# Mutating a minibinder against a putative pre-16S rRNA nuclease

The target was a putative pre-16S rRNA nuclease from Actinomycetota.

Target sequence: MRAIGLDLGSKRIGVALSTSDGTLATPYEVVQRSGDRQRDHRKIKELAEEAEAEIIVVGLPLHLDGRISESAKKALAESEELRVTTGLPVETYDERLTTVTAQRSLQELNLSPAARKRAIDQVAAAVMLQAWLDRRRTLAAEKTAPEGDDFPQPLPEQDL

Starting binder sequence: QSAEELLRAWREHMREWLEKMAERIREENGGDEEESEEAAEAAEALYEFLMEAYKKRYKKLLQ

A model of the two together, with the target as the first chain:
């Protein structure tokens, strides 16, 4: 399944694509926000059509405690607009840990905070999309695994 | 087709994209050499981070 991943930033929309077999994510494009959201979404539609994407995945910048931030509310609203304009299914993906992990990779470089943020913003969509692909692969593998071994000590919760 | 071919194509695409990223950052700072080098180092670090994450999760694609 070919997927297109979006990082809905305030100044830029980061765009990533999966390979046609849905195994690897790559950064693909950066769409500069024009000030006209419908124009920006038509550009995303063009990119999705060129890539033959079958689904859009949007990163959700939740608070670390899982509460919905203002940025996440905006991303949810924009995701619905994208679904309408592009005609593609849209899923959201919790990106709390993918951003933190990318920042750790840069710690050794003594970069200014601004330089670090610019670099992370350039690849954020790809990091998020890869995590989404990995989760789908993991869930498919769990379907074939012994179910009882996944939770050797759950708090006494069973199937709800 | 093969896991090796997919990984090579992905690496080539990543290299091309890293060059584009460096150009975007250079344009933003007006050609400032120091900031451009800082951005290139960050890009390479993120490329290696992505590559290591993929290797760890997709061992069969590399073998």
């Amino acid at each position: 399944m070919r997927a297109i991943g979006l990082d809905l930033g305030s100044k830029r929309i980061g765009v990533a694509l999966s390979t046609s077999d849905g195994t690897l994510a790559t950064p693909y494009e950066v769409v500069q926000r024009s000030g006209d959201r419908q124009r920006d979404h038509r550009k995303i539609k063009e990119l999705a059509e060129e890539a033959e994407a079958e689904i859009i995945v949007v990163g959700l910048p939740l608070h670390l405690d899982g509460r919905i931030s203002e940025s996440a509310k905006k991303a949810l609203a924009e995701s619905e607009e994208l679904r309408v304009t592009t005609g593609l299914p849209v899923e959201t993906y919790d990106e709390r840990l993918t951003t933190v992990t990318a920042q750790r990779s840069l710690q050794e470089l003594n970069l200014s905070p601004a330089a670090r943020k610019r670099a992370i913003d350039q690849v954020a969509a790809a990091v998020m999309l890869q995590a989404w692909l990995d989760r789908r692969r993991t869930l498919a593998a769990e379907k074939t695994a012994p179910e009882g071994d996944d939770f050797p000590q759950p708090l006494p919760e069973q199937d709800l | 087709q093969s896991a090796e071919e997919l990984l090579r194509a992905w690496r080539e695409h990543m290299r091309e994209w890293l060059e584009k990223m460096a150009e975007r950052i250079r344009e933003e700072n007006g050609g400032d050499e120091e900031e451009s080098e800082e951005a290139a180092e960050a890009a390479e670090a993120l490329y290696e981070f992505l590559m290591e994450a993929y290797k760890k999760r997709y061992k069969k694609l590399l073998q």

Every structure and every change in binding described here came from prediction, not from measurement.

## Round 1: A42F

A42F, in the binder's second helix, was predicted to weaken binding. Neither the starting design nor the mutant could be placed reliably on the target, so no contact explained the cost of the larger side chain. The starting design remained the current lead.

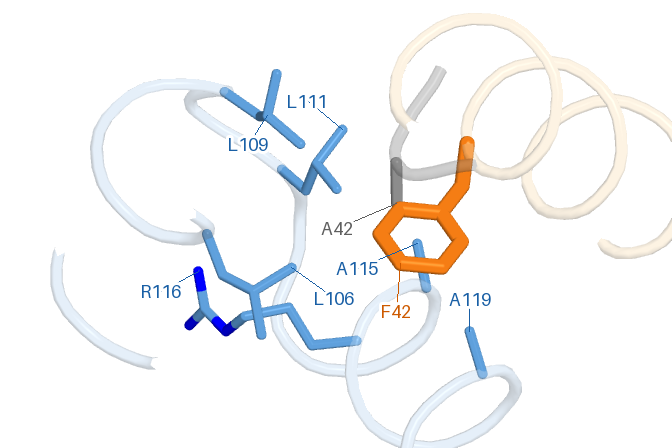
Binder mutation A42F, with the old side chain in gray, the new one in orange, and target residues including L106, L111 and A115 in blue. These views use one predicted model apiece and draw its polar contacts as dashes; the text follows the consensus of the predictions, so the two can differ.

## Round 2: E28L/E38K/A45V/Y58F

The modelled interaction got weaker with E28L/E38K/A45V/Y58F. The set removed a charge from helix 1 and, in helix 2, reversed a charge, enlarged an alanine and deleted a hydroxyl. The binding mode stayed uncertain, and the set was dropped.

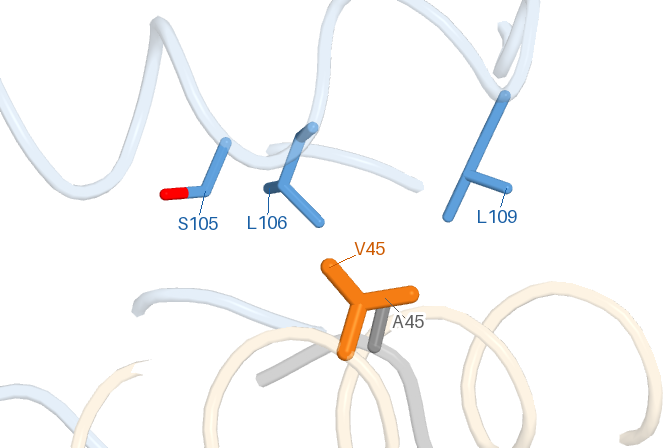
Binder mutation A45V with target residues S105, L106 and L109.

## Round 3: W10V/M21S/E28L/K60D

W10V/M21S/E28L/K60D was computed to be unfavorable and was discarded. Shrinking W10 and M21 took nonpolar surface from the binder's first helix, but without a trustworthy pose the cause remained open.

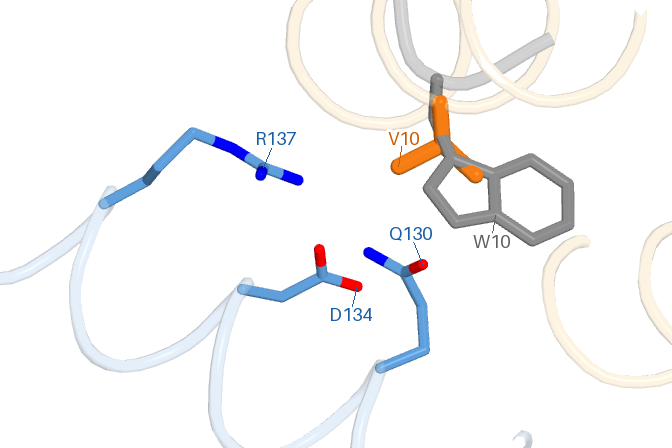
W10V, with the old binder overlaid on the new pose, and target residues Q130, D134 and R137.

## Round 4: A42Y/L46F

A42Y/L46F was predicted to destabilize the complex. Two aromatic rings, about a turn apart on helix 2, did not give the binder a defined position on the target, and neither was kept.

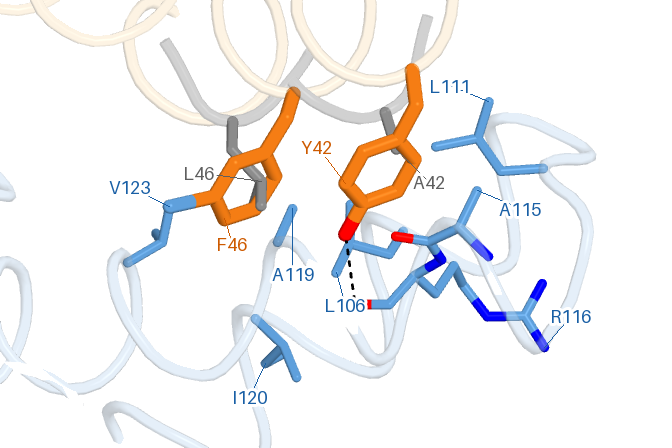
A42Y/L46F with target residues including L111, A119, I120 and V123.

## Round 5: F49E

The single mutation F49E made the modelled interaction weaker, so the binder kept F49. Replacing a ring on helix 2 with a carboxylate would be costly in nonpolar surroundings, though the poses were too uncertain to confirm that explanation.

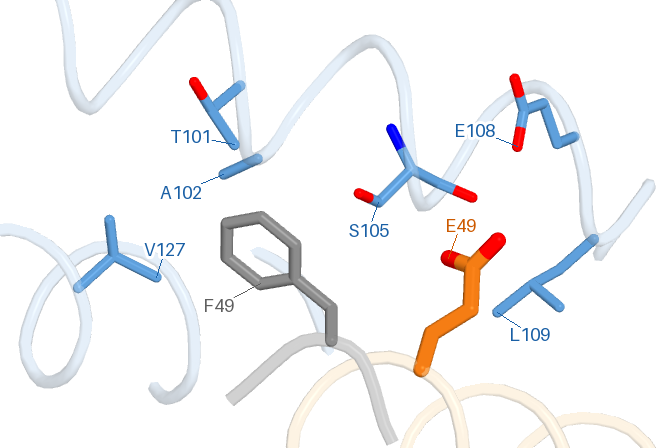
F49E with target residues including A102, S105, L109 and V127.

## Round 6: M21Q/E28R/L46W/K60D

M21Q/E28R/L46W/K60D was predicted to weaken binding and was set aside. It reversed a charge on each helix, made binder position 21 polar and enlarged position 46. No dependable contacts emerged to separate these effects.

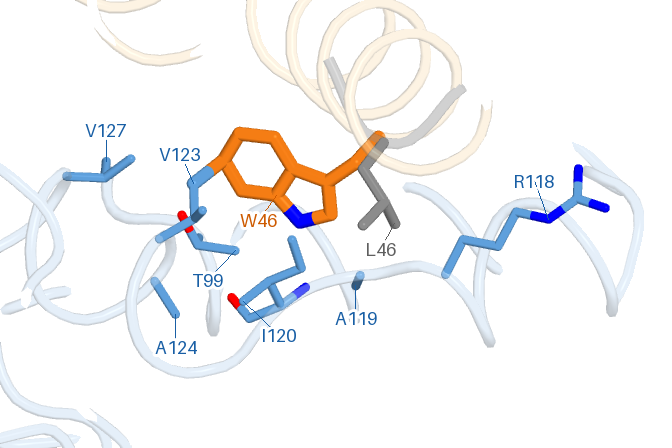
L46W, with the old binder overlaid on the new pose, and target residues including I120, V123 and V127.

## Round 7: L6T/A42F/K60R

L6T/A42F/K60R left predicted binding essentially unchanged. A42F, unfavorable alone, came here with a small polar residue in helix 1 and a conservative swap late in helix 2. The placement was still unresolved, and the current lead stood.

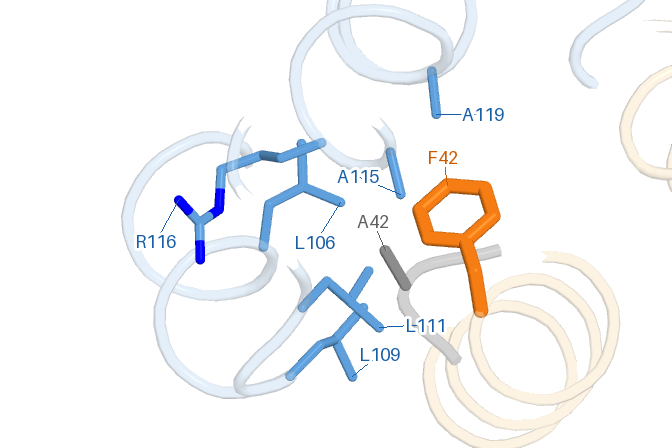
A42F with target residues including L109, R116 and A119.

## Round 8: A42M/Y54I

A42M/Y54I was computed to be unfavorable. Both mutations put nonaromatic, hydrophobic side chains on helix 2, but there was no credible pose from which to read their effect. The pair was not retained.

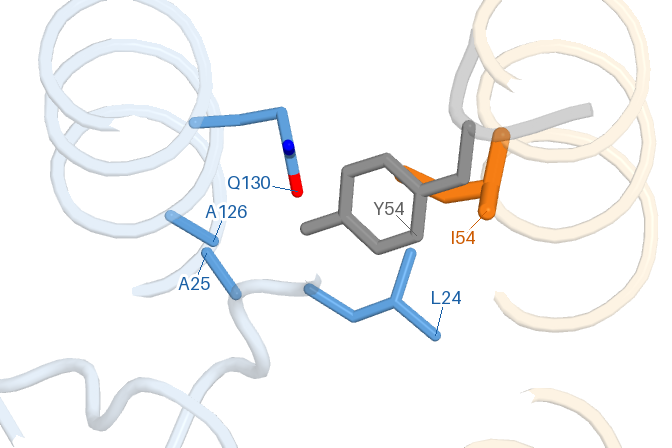
Y54I with target residues L24, A25, A126 and Q130.

## Round 9: E28Y/A45L/Y58E

With E28Y/A45L/Y58E, the modelled interaction again got weaker. In effect, a glutamate and a tyrosine traded helices while binder position 45 grew. The docking remained ambiguous, and the starting design was still the current lead.

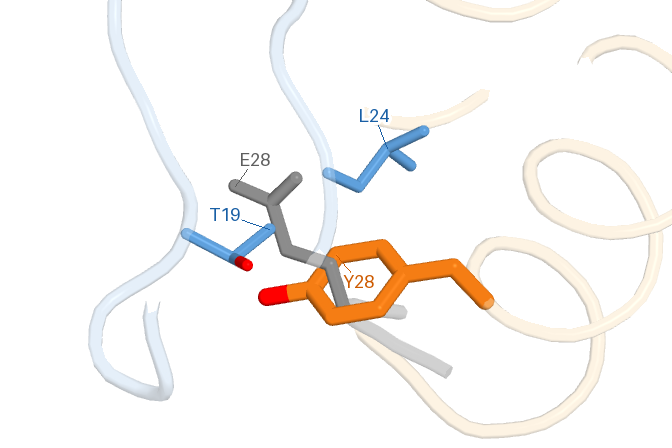
E28Y, with the old binder overlaid on the new pose, and target residues T19 and L24.

## Round 10: L6T/K60R

L6T/K60R was computed to be roughly neutral and was not adopted. Its pose was also uncertain. Since round 7 differed only by A42F, that phenylalanine apparently mattered little in this background.

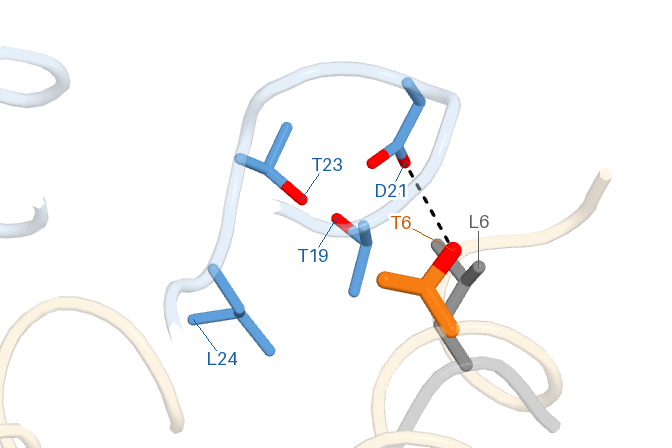
L6T with target residues T19, D21, T23 and L24.

## Round 11: H13T/E41W/L50P

H13T/E41W/L50P was predicted to destabilize the complex and was rejected. Proline lacks the backbone NH that a helix uses for hydrogen bonding, so L50P may have distorted helix 2. It was not tested alone, however, and no reliable contacts were available.

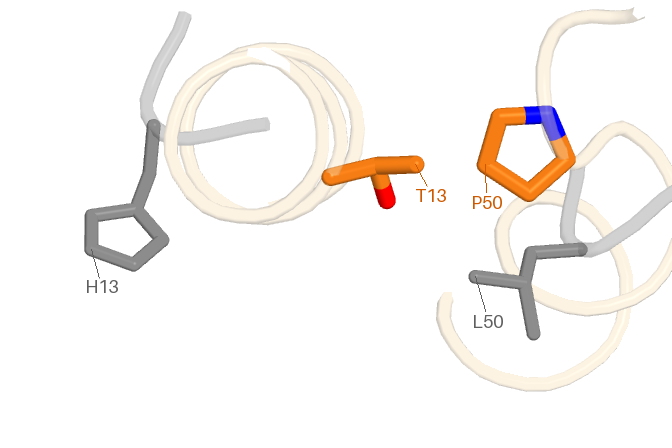
H13T and L50P, with the old binder overlaid on the new pose and no target residue near enough to draw.

## Round 12: L50M/Y54Q

L50M/Y54Q was predicted to strengthen binding, and for the first time the binder took up a well-defined position. On helix 2, M50 rested against target V123, while Q54 formed a hydrogen bond with target Q130.

A flexible nonpolar side chain thus met a valine, and an amide met another amide. That match plausibly helped align helix 2 with the target helix, although the two contributions could not be separated. The double mutant became the current lead.

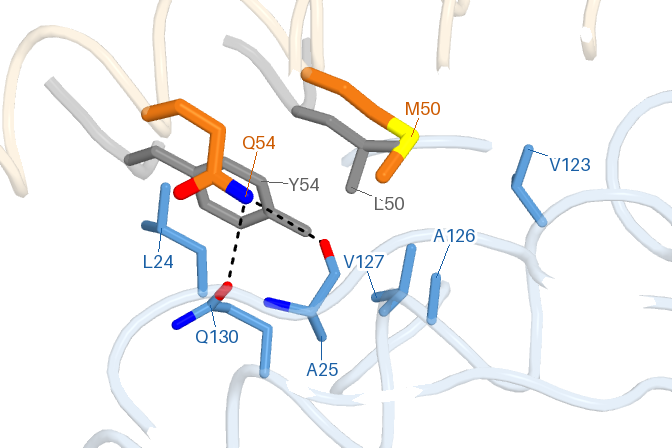
L50M/Y54Q with target residues including A25, V123, A126 and Q130.

## Round 13: A53F

A53F made the modelled interaction much stronger and was carried forward. The alanine on helix 2 had made no consistent contact, whereas the phenylalanine reached target A102, V127 and Q130. Its ring probably covered surface that a methyl group could not reach.

The binder also shifted. Its W17 gained contact with target A119 and a hydrogen bond to Q122, and its R24 formed a salt bridge with target E29. Binder W10, W17 and M21 lost their packing against target T26, Y28 and Q122, respectively. The gain belonged to one mutation, but some of it may have come through this rearrangement.

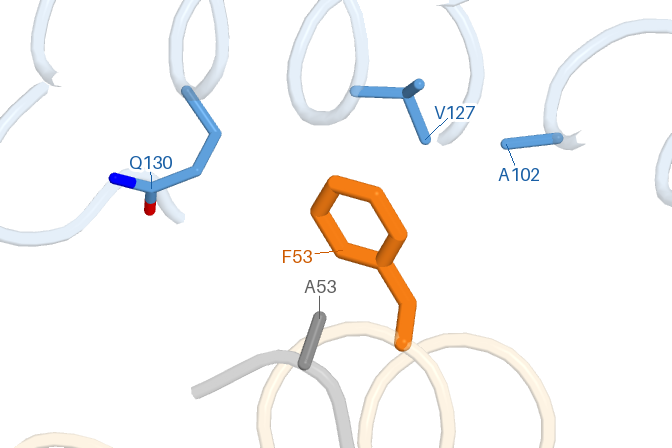
A53F with target residues A102, V127 and Q130.

## Round 14: W17V/E28R

W17V/E28R was predicted to destabilize the complex severely, and the binder could no longer be placed with confidence. In the current lead, W17 on helix 1 lay against target P27, A119, Q122 and V123 and hydrogen-bonded to Q122. Binder E28 contacted target A114, K117 and R118, forming a salt bridge with K117.

Valine has neither the reach nor the side-chain NH of tryptophan, and arginine would bring positive charge to a basic patch. Either change could have caused the loss, and both were discarded.

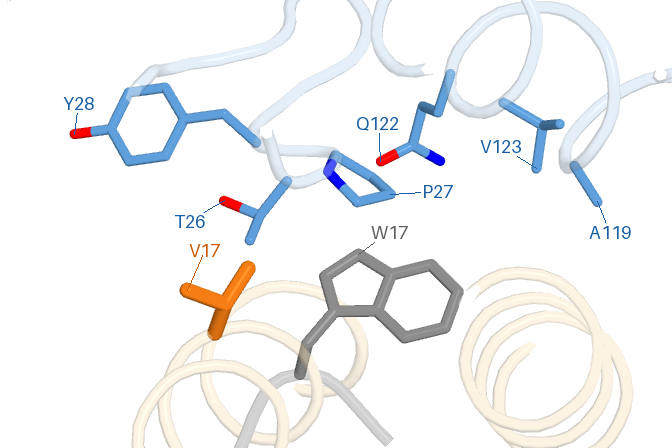
W17V with target residues including P27, A119, Q122 and V123.

## Round 15: H13M/E35M/K56P

H13M/E35M/K56P was computed to be favorable, and all three mutations entered the current lead. On helix 1, H13 had lacked a lasting contact, but M13 settled against target L17, T19 and T26. Nearby, binder L6 gained target T19 and T23, and binder W10 also gained T19.

Positions 35 and 56 on helix 2 had no persistent target partner before or after. Binder L46 lost contact with target I120 and V123, as did binder M50 with target A126. Methionine's nonpolar packing was the likeliest source of the gain, though it was never isolated.

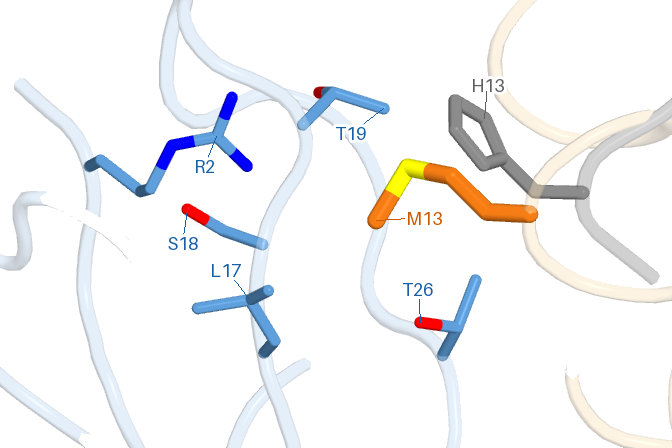
H13M with target residues including L17, T19 and T26.

## Round 16: L6I/R24E/I25A/R57P

L6I/R24E/I25A/R57P was predicted to weaken binding. On helix 1, I6 kept target T23 and L24 while exchanging T19 for D21. R24E removed the salt bridge to target E29, and I25A reduced packing against target A114, A115 and R118 to a glancing contact with R118. On helix 2, R57P gave up target L24, Q130 and a salt bridge with D134.

Binder E38 and Q54 also lost hydrogen bonds. Together, the lost polar pairings and packing probably outweighed new contacts made by binder F49 and Y58. The current lead was unchanged.

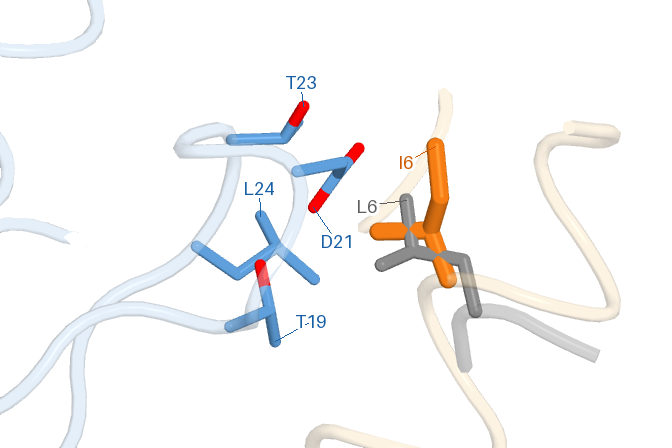
L6I with target residues T19, D21, T23 and L24.

## Round 17: L6T/W10F/M21E/N29Y

L6T/W10F/M21E/N29Y, all in helix 1, was predicted to stabilize the complex. T6 preserved leucine's contacts with the target loop at T19, T23 and L24 and added a hydrogen bond to D21. F10 held on to target L24 and T26 but lost T19 and tryptophan's hydrogen bond to the A25 backbone. Where binder M21 had lain against target R118 and A119, E21 formed a salt bridge with R118 and a hydrogen bond with Q122. Binder Y29 leaned on target A114, which asparagine had only grazed.

Elsewhere, binder L46 regained target I120, while binder K20 lost its links to target Y28 and E29. The new polar pairings may have paid for the losses, but no mutation could be credited alone; L6T had earlier appeared in neutral sets, before the pose was defined. All four were kept.

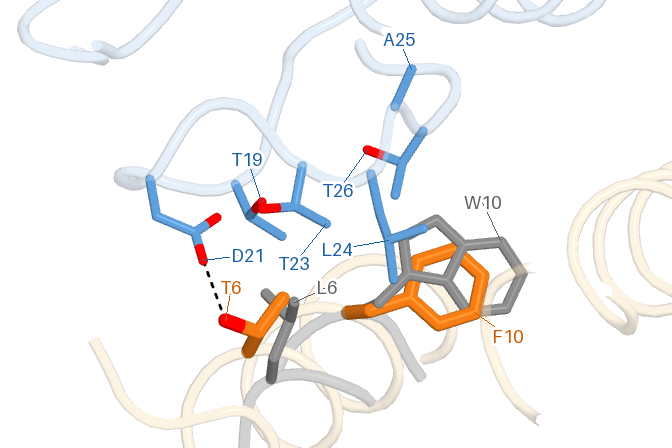
L6T/W10F with target residues including D21, L24, A25 and T26.

## Round 18: F10W/F49Y/M50F/F53L

The modelled interaction became far weaker with F10W/F49Y/M50F/F53L, and the current lead was retained. On helix 2, F49 had contacted target S105, L106, L109, V123 and V127, whereas Y49 kept only S105, perhaps because its hydroxyl was hard to bury there. Binder L53 lost phenylalanine's hold on target A102, V127 and Q130.

Binder W10 recovered its hydrogen bond to the target A25 backbone, and binder F50 added target V127 to methionine's contacts. Positions 49 and 53 were therefore the likelier causes, although binder W17, R24 and Y29 also lost packing.

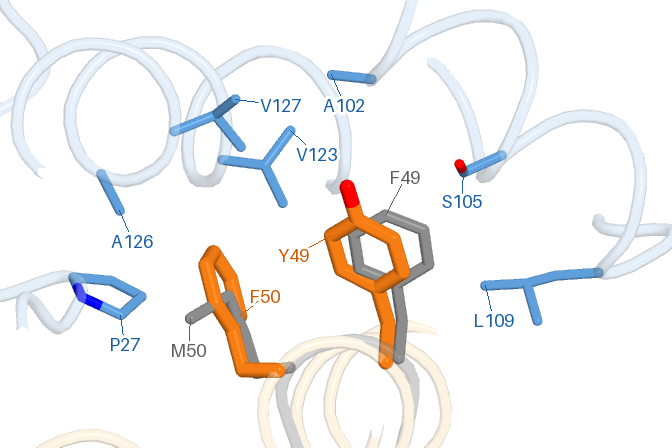
F49Y/M50F with target residues including P27, S105, L109, V123 and V127.

## The final design and what the target wants

The best design came from round 17 and was predicted to bind far more strongly than the start. It carried L6T/W10F/H13M/M21E/N29Y/E35M/L50M/A53F/Y54Q/K56P.

Final binder sequence: QSAEETLRAFREMMREWLEKEAERIREEYGGDEEMSEEAAEAAEALYEFMMEFQKPRYKKLLQ

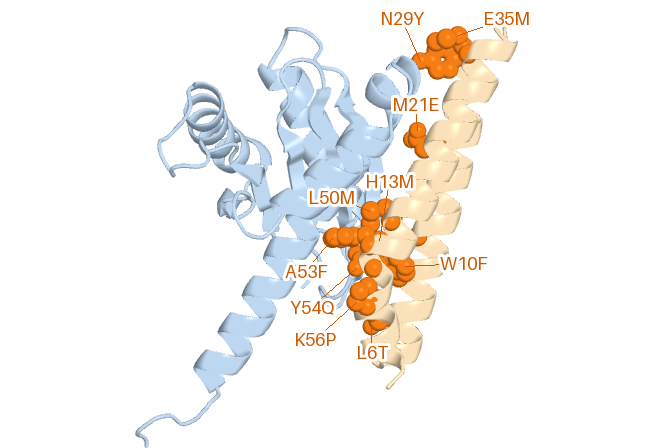
The whole final complex, with the target in pale blue, the binder in pale orange and side chains that differ from the start as orange spheres.

The predictions favored a hydrophobic face on binder helix 2, made of L46, F49, M50 and F53, covering the target surface around A102, L106, V123 and V127. Phenylalanine at position 53 had the clearest support, since it was tested alone. On helix 1, they favored tryptophan at 17, spanning target P27 and Q122, with nonpolar residues at 10 and 13 against target T26.

Around that core, the favored design matched polar groups to their partners. Binder T6 and Q54 hydrogen-bonded to target D21 and Q130, respectively. Acidic E21 and E28 on the binder paired with target R118, and its basic R24 and R57 paired with target E29 and D134.

The predictions argued against adding charge or a hydroxyl at binder position 49, shrinking 17 or 53, reversing the charge at 24 or 28, and placing proline at 57. Apart from F49E, these warnings came from combined mutations, so each remained an inference.